Biochemist: The target is a Mur ligase C-terminal domain-containing protein from unclassified Planctomycetota: MIVLDYAHTVDSMRSLKHALFENFKFNRLILILGFSQDKDLDNILKEVATVGDSIIVTRSKNPRAALPEDLCQRIEKLCYKQPVIFDNTLDAVIEAKRIATKNDLICITGSAYVAGEAMQVLKAI

The starting nanobody, numbered sequentially, is: EVQLQASGGGLVQAGGSLRLSCAASGSDFIDYSMAWYRQSPGKERELVAKSIGDFTKYADSVKGRFTISNDAAKNTVDLQMNSLKPEDTAVYYCNAWAAPPGSSRSYPDEVWGQGTQVTVSS

Backbone model:
């Protein structure tokens, strides 16, 4: 099961997190995260990254996308988890599908640009 | 290398209680999540309870009766099982996702403990 979402604020990310746990049956949550650099990244990441069993950080082609390396450093510092980095949405989606089992939920979130690119990748494959 | 040791199983009458314990040991590690699964004869192994971040997740069949909890002092994750029913009879397995510290950009590994039998009689 793959969920695409546009959450990019603390409140919307909190709502997304609760909806995932309430409305979906899964054993493991795989997160693909990409954000714009002008967001409140520390508070957003603390809200969502702590519940990821596997975390992939990536970026869209948008020029304002936060660097995946910066997202990784924030998650390590704030959440004590070690994400895997992919420099583009295509490779991130392929990797998440590769590691996922039938009992896993993949959630792609953080910006409309990452979600939109992921939708195009999923249609093509 | 993380090793998990499950204990606390046994035979109990319906309506009774048991407390399962899962002790994690080994080299330093980052613990992403810990969980309890169970497997009844002829059925697939199913998630019973999971602890991740500040969230817990329970199977619908055990909500309100089972509680997962951590004891950081003992490095254990416990499953308190109350109001036990014959359909709770299964082998219970503890499970963790964990990674070595300082290992940048690697996925956590899944670790399983040995099963402990829980039998609930009518």
């Amino acid at each position: 099961m793959i969920v695409l979402d546009y959450a990019h604020t603390v409140d919307s990310m909190r709502s997304l997190k609760h909806a995932l746990f309430e409305n979906f049956k899964f054993n493991r949550l795989i997160l693909i995260l990409g954000f714009s650099q002008d967001k409140d990244l520390d508070n957003i990441l603390k809200e969502v990254a702590t519940v990821g069993d596997s975390i992939i950080v990536t970026r869209s082609k948008n020029p304002r996308a936060a660097l995946p390396e910066d997202l990784c450093q924030r998650i390590e510092k704030l959440c004590y988890k070690q994400p895997v980095i992919f420099d583009n949405t295509l490779d991130a989606v392929i990797e998440a599908k590769r590691i996922a089992t039938k009992n896993d939920l993949i959630c792609i979130t953080g910006s409309a640009y990452v979600a939109g690119e992921a939708m195009q990748v999923l249609k093509a494959i | 290398e993380v090793q998990l040791q499950a204990s606390g199983g046994g035979l109990v009458q319906a309506g009774g209680s048991l407390r399962l314990s899962c002790a994690a040991s080994g080299s330093d590690f980052i613990d992403y999540s810990m969980a309890w699964y169970r497997q009844s004869p002829g059925k697939e192994r199913e998630l019973v309870a999971k602890s991740i971040g500040d969230f817990t997740k329970y199977a619908d069949s055990v909500k309100g009766r089972f509680t997962i909890s951590n004891d950081a002092a003992k490095n254990t994750v416990d499953l308190q099982m109350n109001s036990l029913k014959p359909e709770d009879t299964a082998v219970y397995y503890c499970n963790a996702w964990a990674a070595p510290p300082g290992s940048s950009r690697s996925y956590p590994d899944e670790v399983w403990g040995q099963g402990t039998q829980v039998t609930v009689s009518s």

Structural biologist: All structures and effects on binding here are a model's predictions, not measurements.

Biochemist: In the first trial, is phenylalanine in place of the binder's Arg105, in CDR3, expected to keep, gain or lose binding?

Structural biologist: Likely to lose a great deal. Arginine rests against target Ile85, while the variant cannot be placed reliably. That one contact hardly explains the drop.

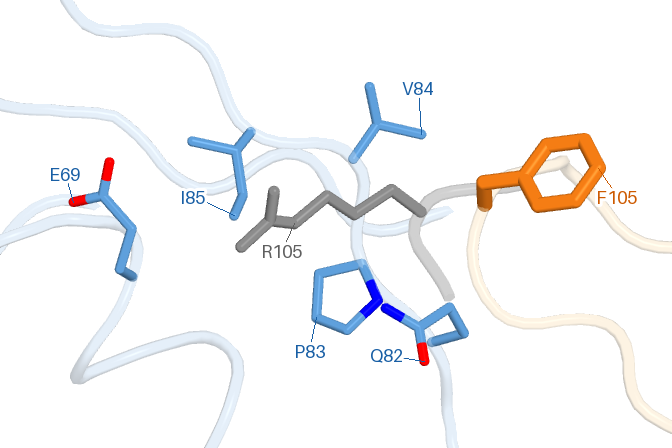
Phenylalanine replacing Arg105 near target Val84 and Ile85, with old side chains gray, new ones orange and target residues blue. Throughout, dashed lines are the polar contacts of just the one model drawn; the discussion ignores those that don't recur across predictions.

Biochemist: Do methionine in place of Lys57, in CDR2, and phenylalanine in place of Tyr107, in CDR3, impair binding?

Structural biologist: No, predicted binding improves greatly, making this the current lead. Methionine trades lysine's hydrogen bonds to the target backbone for packing against target Phe21 and Phe26. Phenylalanine loses a hydrogen bond to target Glu95 but adds Ser54 and Ile56 to its contacts with Val84, Glu95 and Ile99. Both patches plausibly suit nonpolar groups, though neither substitution is isolated.

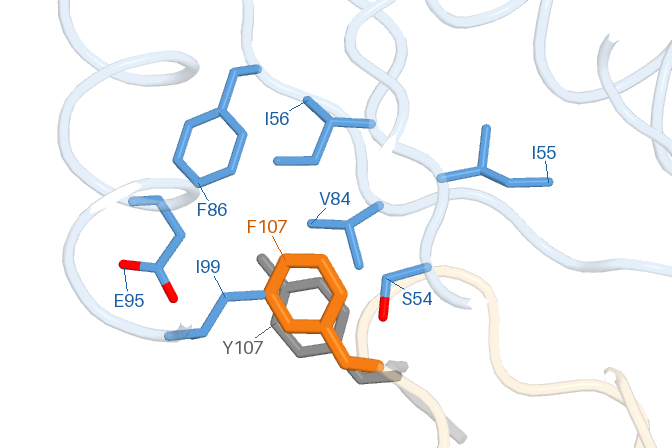
Phenylalanine replacing Tyr107 among target Ile56, Val84, Glu95 and Ile99.

Biochemist: Categorise aspartate in place of Ser33, in CDR1, with glutamate in place of Ser103 and arginine in place of Ser104, in CDR3.

Structural biologist: Strongly affinity-reducing, by prediction, with no dependable docking. Ser33 hydrogen-bonds to target Asp53, which might repel another carboxylate. The Ser103 backbone bonds to target Gln82, and Ser104 has no lasting contact. Any substitution could contribute.

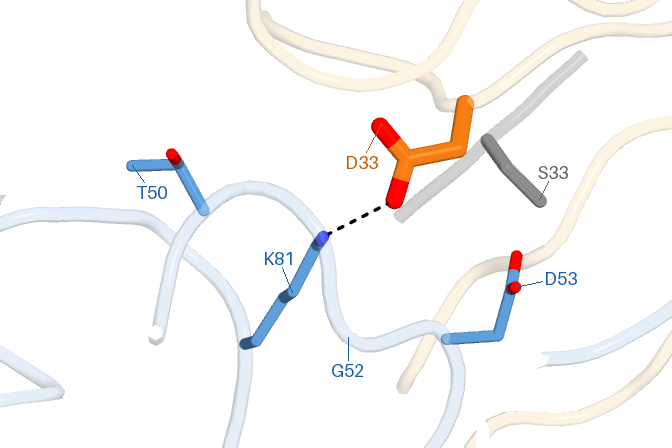
Aspartate replacing Ser33 near target Asp53 and Lys81.

Biochemist: Should methionine in place of Phe55, in CDR2, keep, gain or lose binding?

Structural biologist: Likely to gain, and it joins the current lead. Methionine retains the ring's contacts with Lys17, His18 and Phe21 on a target helix and also reaches Val51. Its flexibility may give a closer fit.

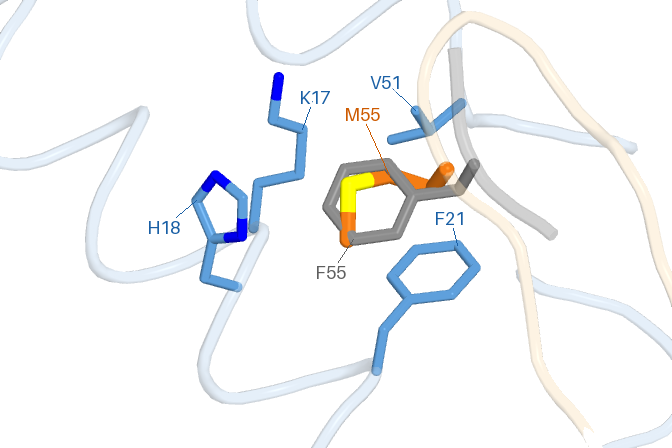
Methionine replacing Phe55 beside target Lys17, His18, Phe21 and Val51.

Biochemist: Do lysine in place of Tyr32, in CDR1, aspartate in place of Pro101 and alanine in place of Ser106, both in CDR3, impair binding?

Structural biologist: Yes, predicted binding is impaired. Tyrosine lies against target Asp53 and Lys81 and hydrogen-bonds to the Gln82 backbone; lysine holds none of these. The other two positions are peripheral, so I suspect the missing tyrosine.

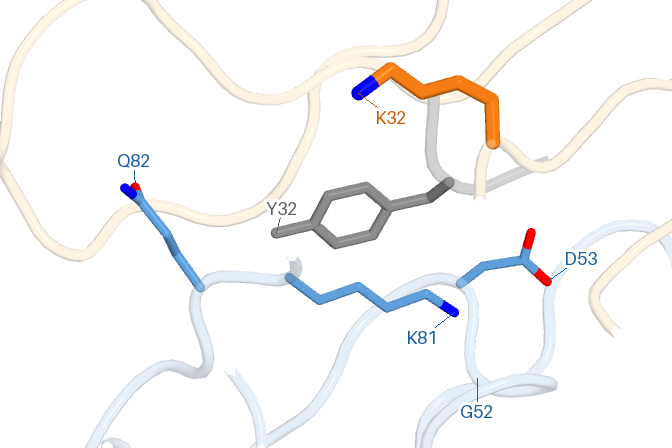
Lysine replacing Tyr32 near target Asp53, Lys81 and Gln82.

Biochemist: Categorise aspartate in place of Phe107.

Structural biologist: Strongly affinity-reducing in the model. Aspartate forms a salt bridge with target Arg28 but retains only Ile99 of the ring's partners. An ion pair apparently cannot replace the buried hydrophobic surface.

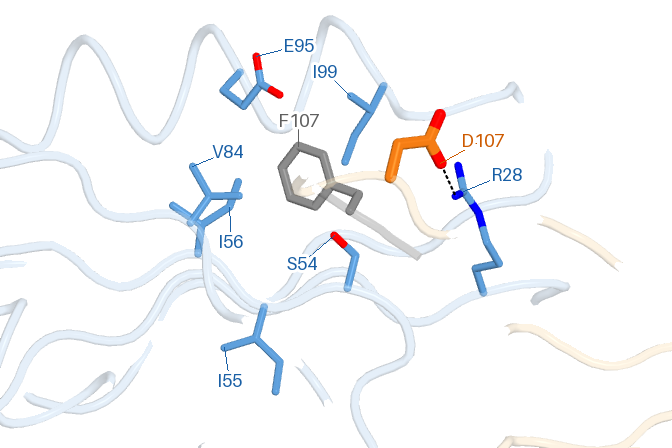
Aspartate replacing Phe107 near target Arg28, Ile56 and Ile99.

Biochemist: What is expected of tryptophan in place of Ile52, in CDR2, with glutamate in place of Arg105?

Structural biologist: A large predicted loss. Isoleucine nestles against target Phe21, Val51, Gly52 and Asp53. Tryptophan reaches Phe26 and hydrogen-bonds to Asp53 but leaves Gly52, while the binder's Tyr32 and Tyr37 lose contacts. Its bulk may shift the interface, although glutamate, just grazing target Val84, could also matter.

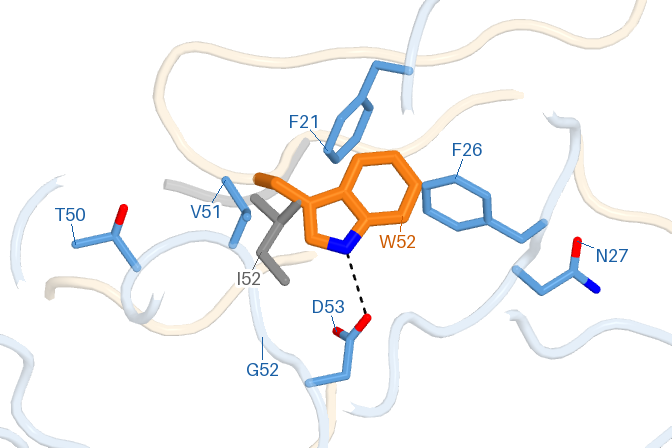
Tryptophan replacing Ile52 among target Phe21, Phe26, Val51 and Asp53.

Biochemist: Do proline in place of Ile52, leucine in place of neighbouring Asp54 and threonine in place of Ser104 impair binding?

Structural biologist: Yes, severely in the prediction, and no convincing complex emerges. Proline may distort CDR2, and leucine cannot reproduce aspartate's salt bridge to target Lys17. Ser104 only brushes target Gln82.

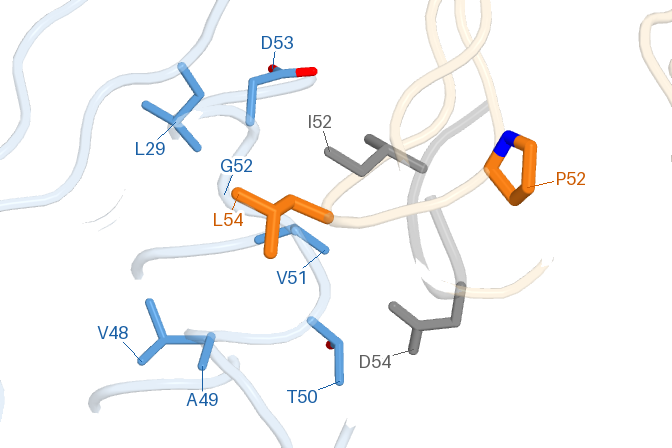
Proline replacing Ile52 and leucine replacing Asp54, overlaid on the earlier pose near target Val51 and Asp53.

Biochemist: Categorise asparagine in place of Tyr32 with methionine in place of Ser33.

Structural biologist: Predicted to be strongly affinity-reducing. Neither newcomer engages the target consistently, so the hydrogen bonds to target Gln82 and Asp53 both disappear. Asparagine may be too short, and methionine lacks serine's hydroxyl.

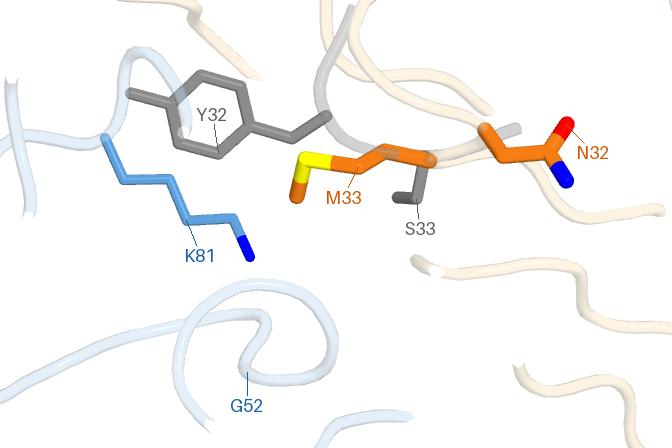
Asparagine replacing Tyr32 and methionine replacing Ser33 near target Gly52 and Lys81, with the old binder overlaid on the new pose.

Biochemist: Would phenylalanine in place of Tyr32 keep, gain or lose binding?

Structural biologist: Likely to lose heavily. The ring meets target Tyr80 and Lys81, but the Asp53 contact and the bond to the Gln82 backbone vanish. Only a hydroxyl is removed, suggesting that it anchors this residue.

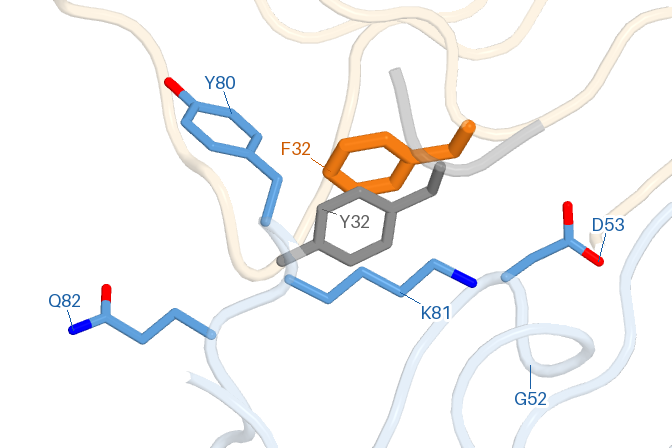
Phenylalanine replacing Tyr32 near target Tyr80, Lys81 and Gln82.

Biochemist: Do isoleucine in place of Asp31, in CDR1, proline in place of Ser103 and glycine in place of Arg105 impair binding?

Structural biologist: No, predicted binding improves, and all three enter the current lead. The contacts don't explain why: position 31 stays unengaged, while 103 and 105 still only skim target Gln82 and Val84. Proline and glycine might favor a useful loop shape.

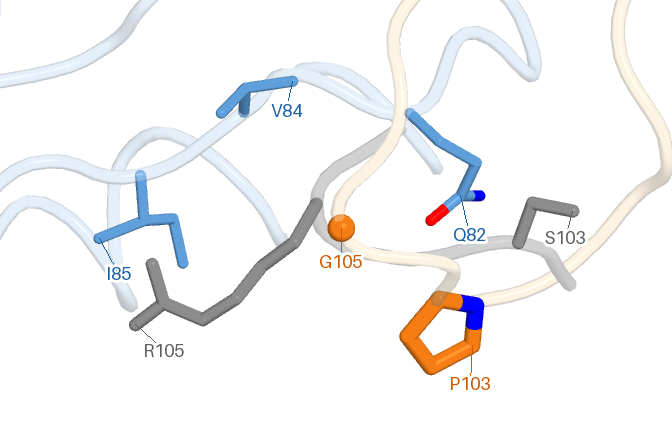
Glycine replacing Arg105 and proline replacing Ser103 near target Gln82, Val84 and Ile85.

Biochemist: Categorise phenylalanine in place of Met55 with tyrosine in place of Phe107.

Structural biologist: Strongly affinity-reducing, as modelled. Position 55 keeps its partners, while tyrosine regains the bond to target Glu95 and loses Ser54. These small shifts hardly explain the size, but the direction agrees with the earlier preference for methionine at 55.

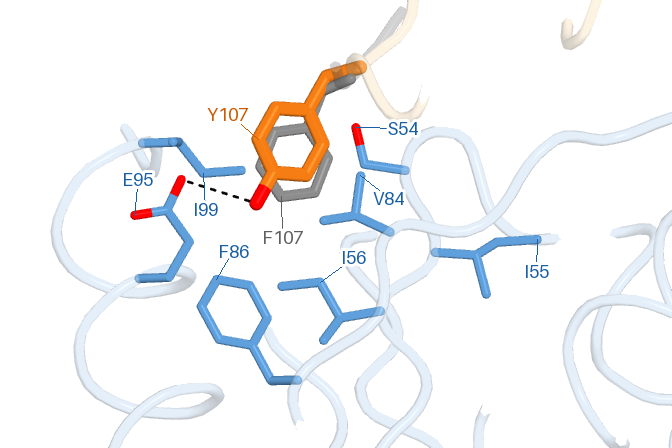
Tyrosine replacing Phe107 among target Ser54, Ile56, Glu95 and Ile99.

Biochemist: Is alanine in place of Pro103 expected to keep, gain or lose binding?

Structural biologist: Likely to keep it, and the current lead stands. Proline only grazes target Gln82, whereas the backbones of alanine and the binder's Gly102 both hydrogen-bond to it. Such bonds at the rim seem to add little.

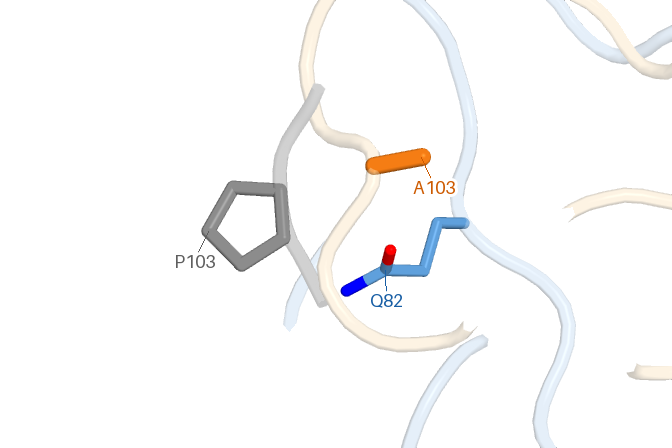
Alanine replacing Pro103 beside target Gln82.

Biochemist: Do leucine in place of Met57 and valine in place of Gly102 impair binding?

Structural biologist: No, predicted binding is about the same, so neither is adopted. Leucine keeps target Phe26 and adds Phe21, while valine turns a glancing contact with target Gln82 into a backbone hydrogen bond. Either flexible hydrophobic chain seems acceptable at 57.

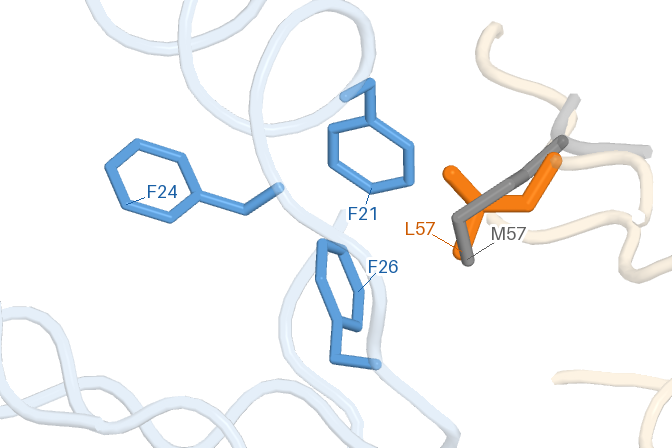
Leucine replacing Met57 near target Phe21, Phe24 and Phe26.

Biochemist: Categorise isoleucine in place of Met57, tryptophan in place of adjacent Tyr58 and aspartate in place of Trp97, in CDR3.

Structural biologist: Strongly affinity-reducing by prediction, without a trustworthy pose. Trp97 covers target Arg28 and Asp53, so a small acid there may cost packing and add repulsion. Met57's contact with target Phe26 and Tyr58's faint one with Lys25 are also at stake.

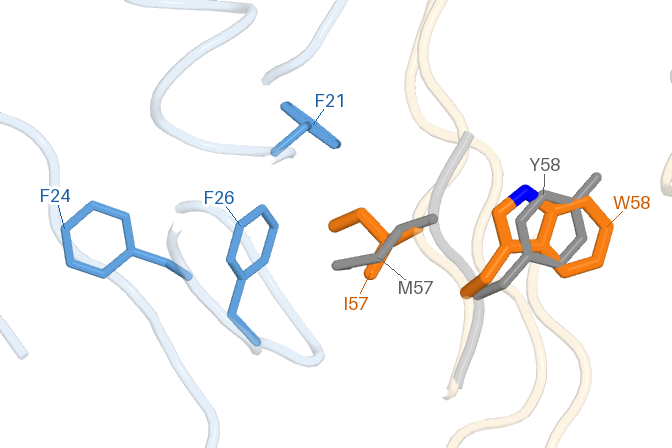
Isoleucine replacing Met57 and tryptophan replacing Tyr58, overlaid on the earlier pose near target Phe21 and Phe26.

Biochemist: What about leucine in place of Tyr32, arginine in place of Tyr58 and aspartate in place of Gly102?

Structural biologist: Likely to lose much binding. Leucine retains target Lys81 but neither Asp53 nor the Gln82 bond. The other two positions remain marginal, again pointing toward the tyrosine at 32.

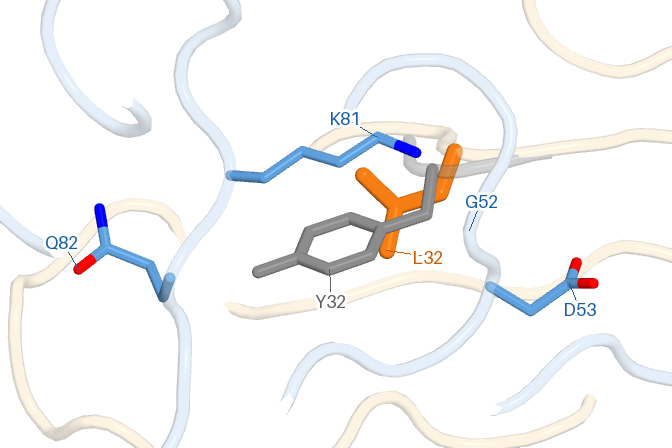
Leucine replacing Tyr32 near target Asp53, Lys81 and Gln82.

Biochemist: Which design is best overall?

Structural biologist: The one carrying Ile31, Met55, Met57, Pro103, Gly105 and Phe107, confidently modelled and predicted to bind far better than the start: EVQLQASGGGLVQAGGSLRLSCAASGSDFIIYSMAWYRQSPGKERELVAKSIGDMTMYADSVKGRFTISNDAAKNTVDLQMNSLKPEDTAVYYCNAWAAPPGPSGSFPDEVWGQGTQVTVSS

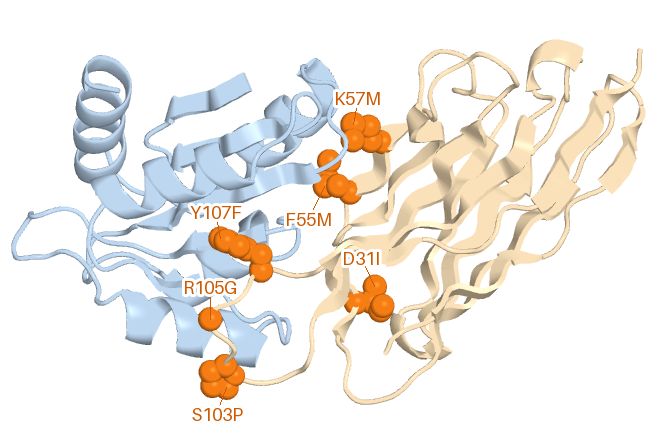
The final complex, target pale blue and binder pale orange, with side chains differing from the start as orange spheres.

Biochemist: What does this target want from a binder?

Structural biologist: The predictions favor nonpolar side chains on two patches. Around target Phe21, Phe26 and Val51, that means isoleucine at binder position 52, methionine at 55, and methionine or leucine at 57. Against target Ile56, Val84 and Ile99, it means phenylalanine at 107.

The binder's polar anchors are Tyr32, bonding to the target's Gln82 backbone, and Ser33 and Lys50, engaging target Asp53 alongside Trp97. Binder Asp54 pairs with target Lys17, and framework Glu44 and Asp60 with target Lys102 and Lys25, though none is tested alone.

The predictions argue against replacing Tyr32, aspartate at 107 and phenylalanine at 105, and less certainly against tryptophan or proline at 52 and acids at 33 or 97. Extra backbone bonds from the CDR3 tip bring no evident benefit.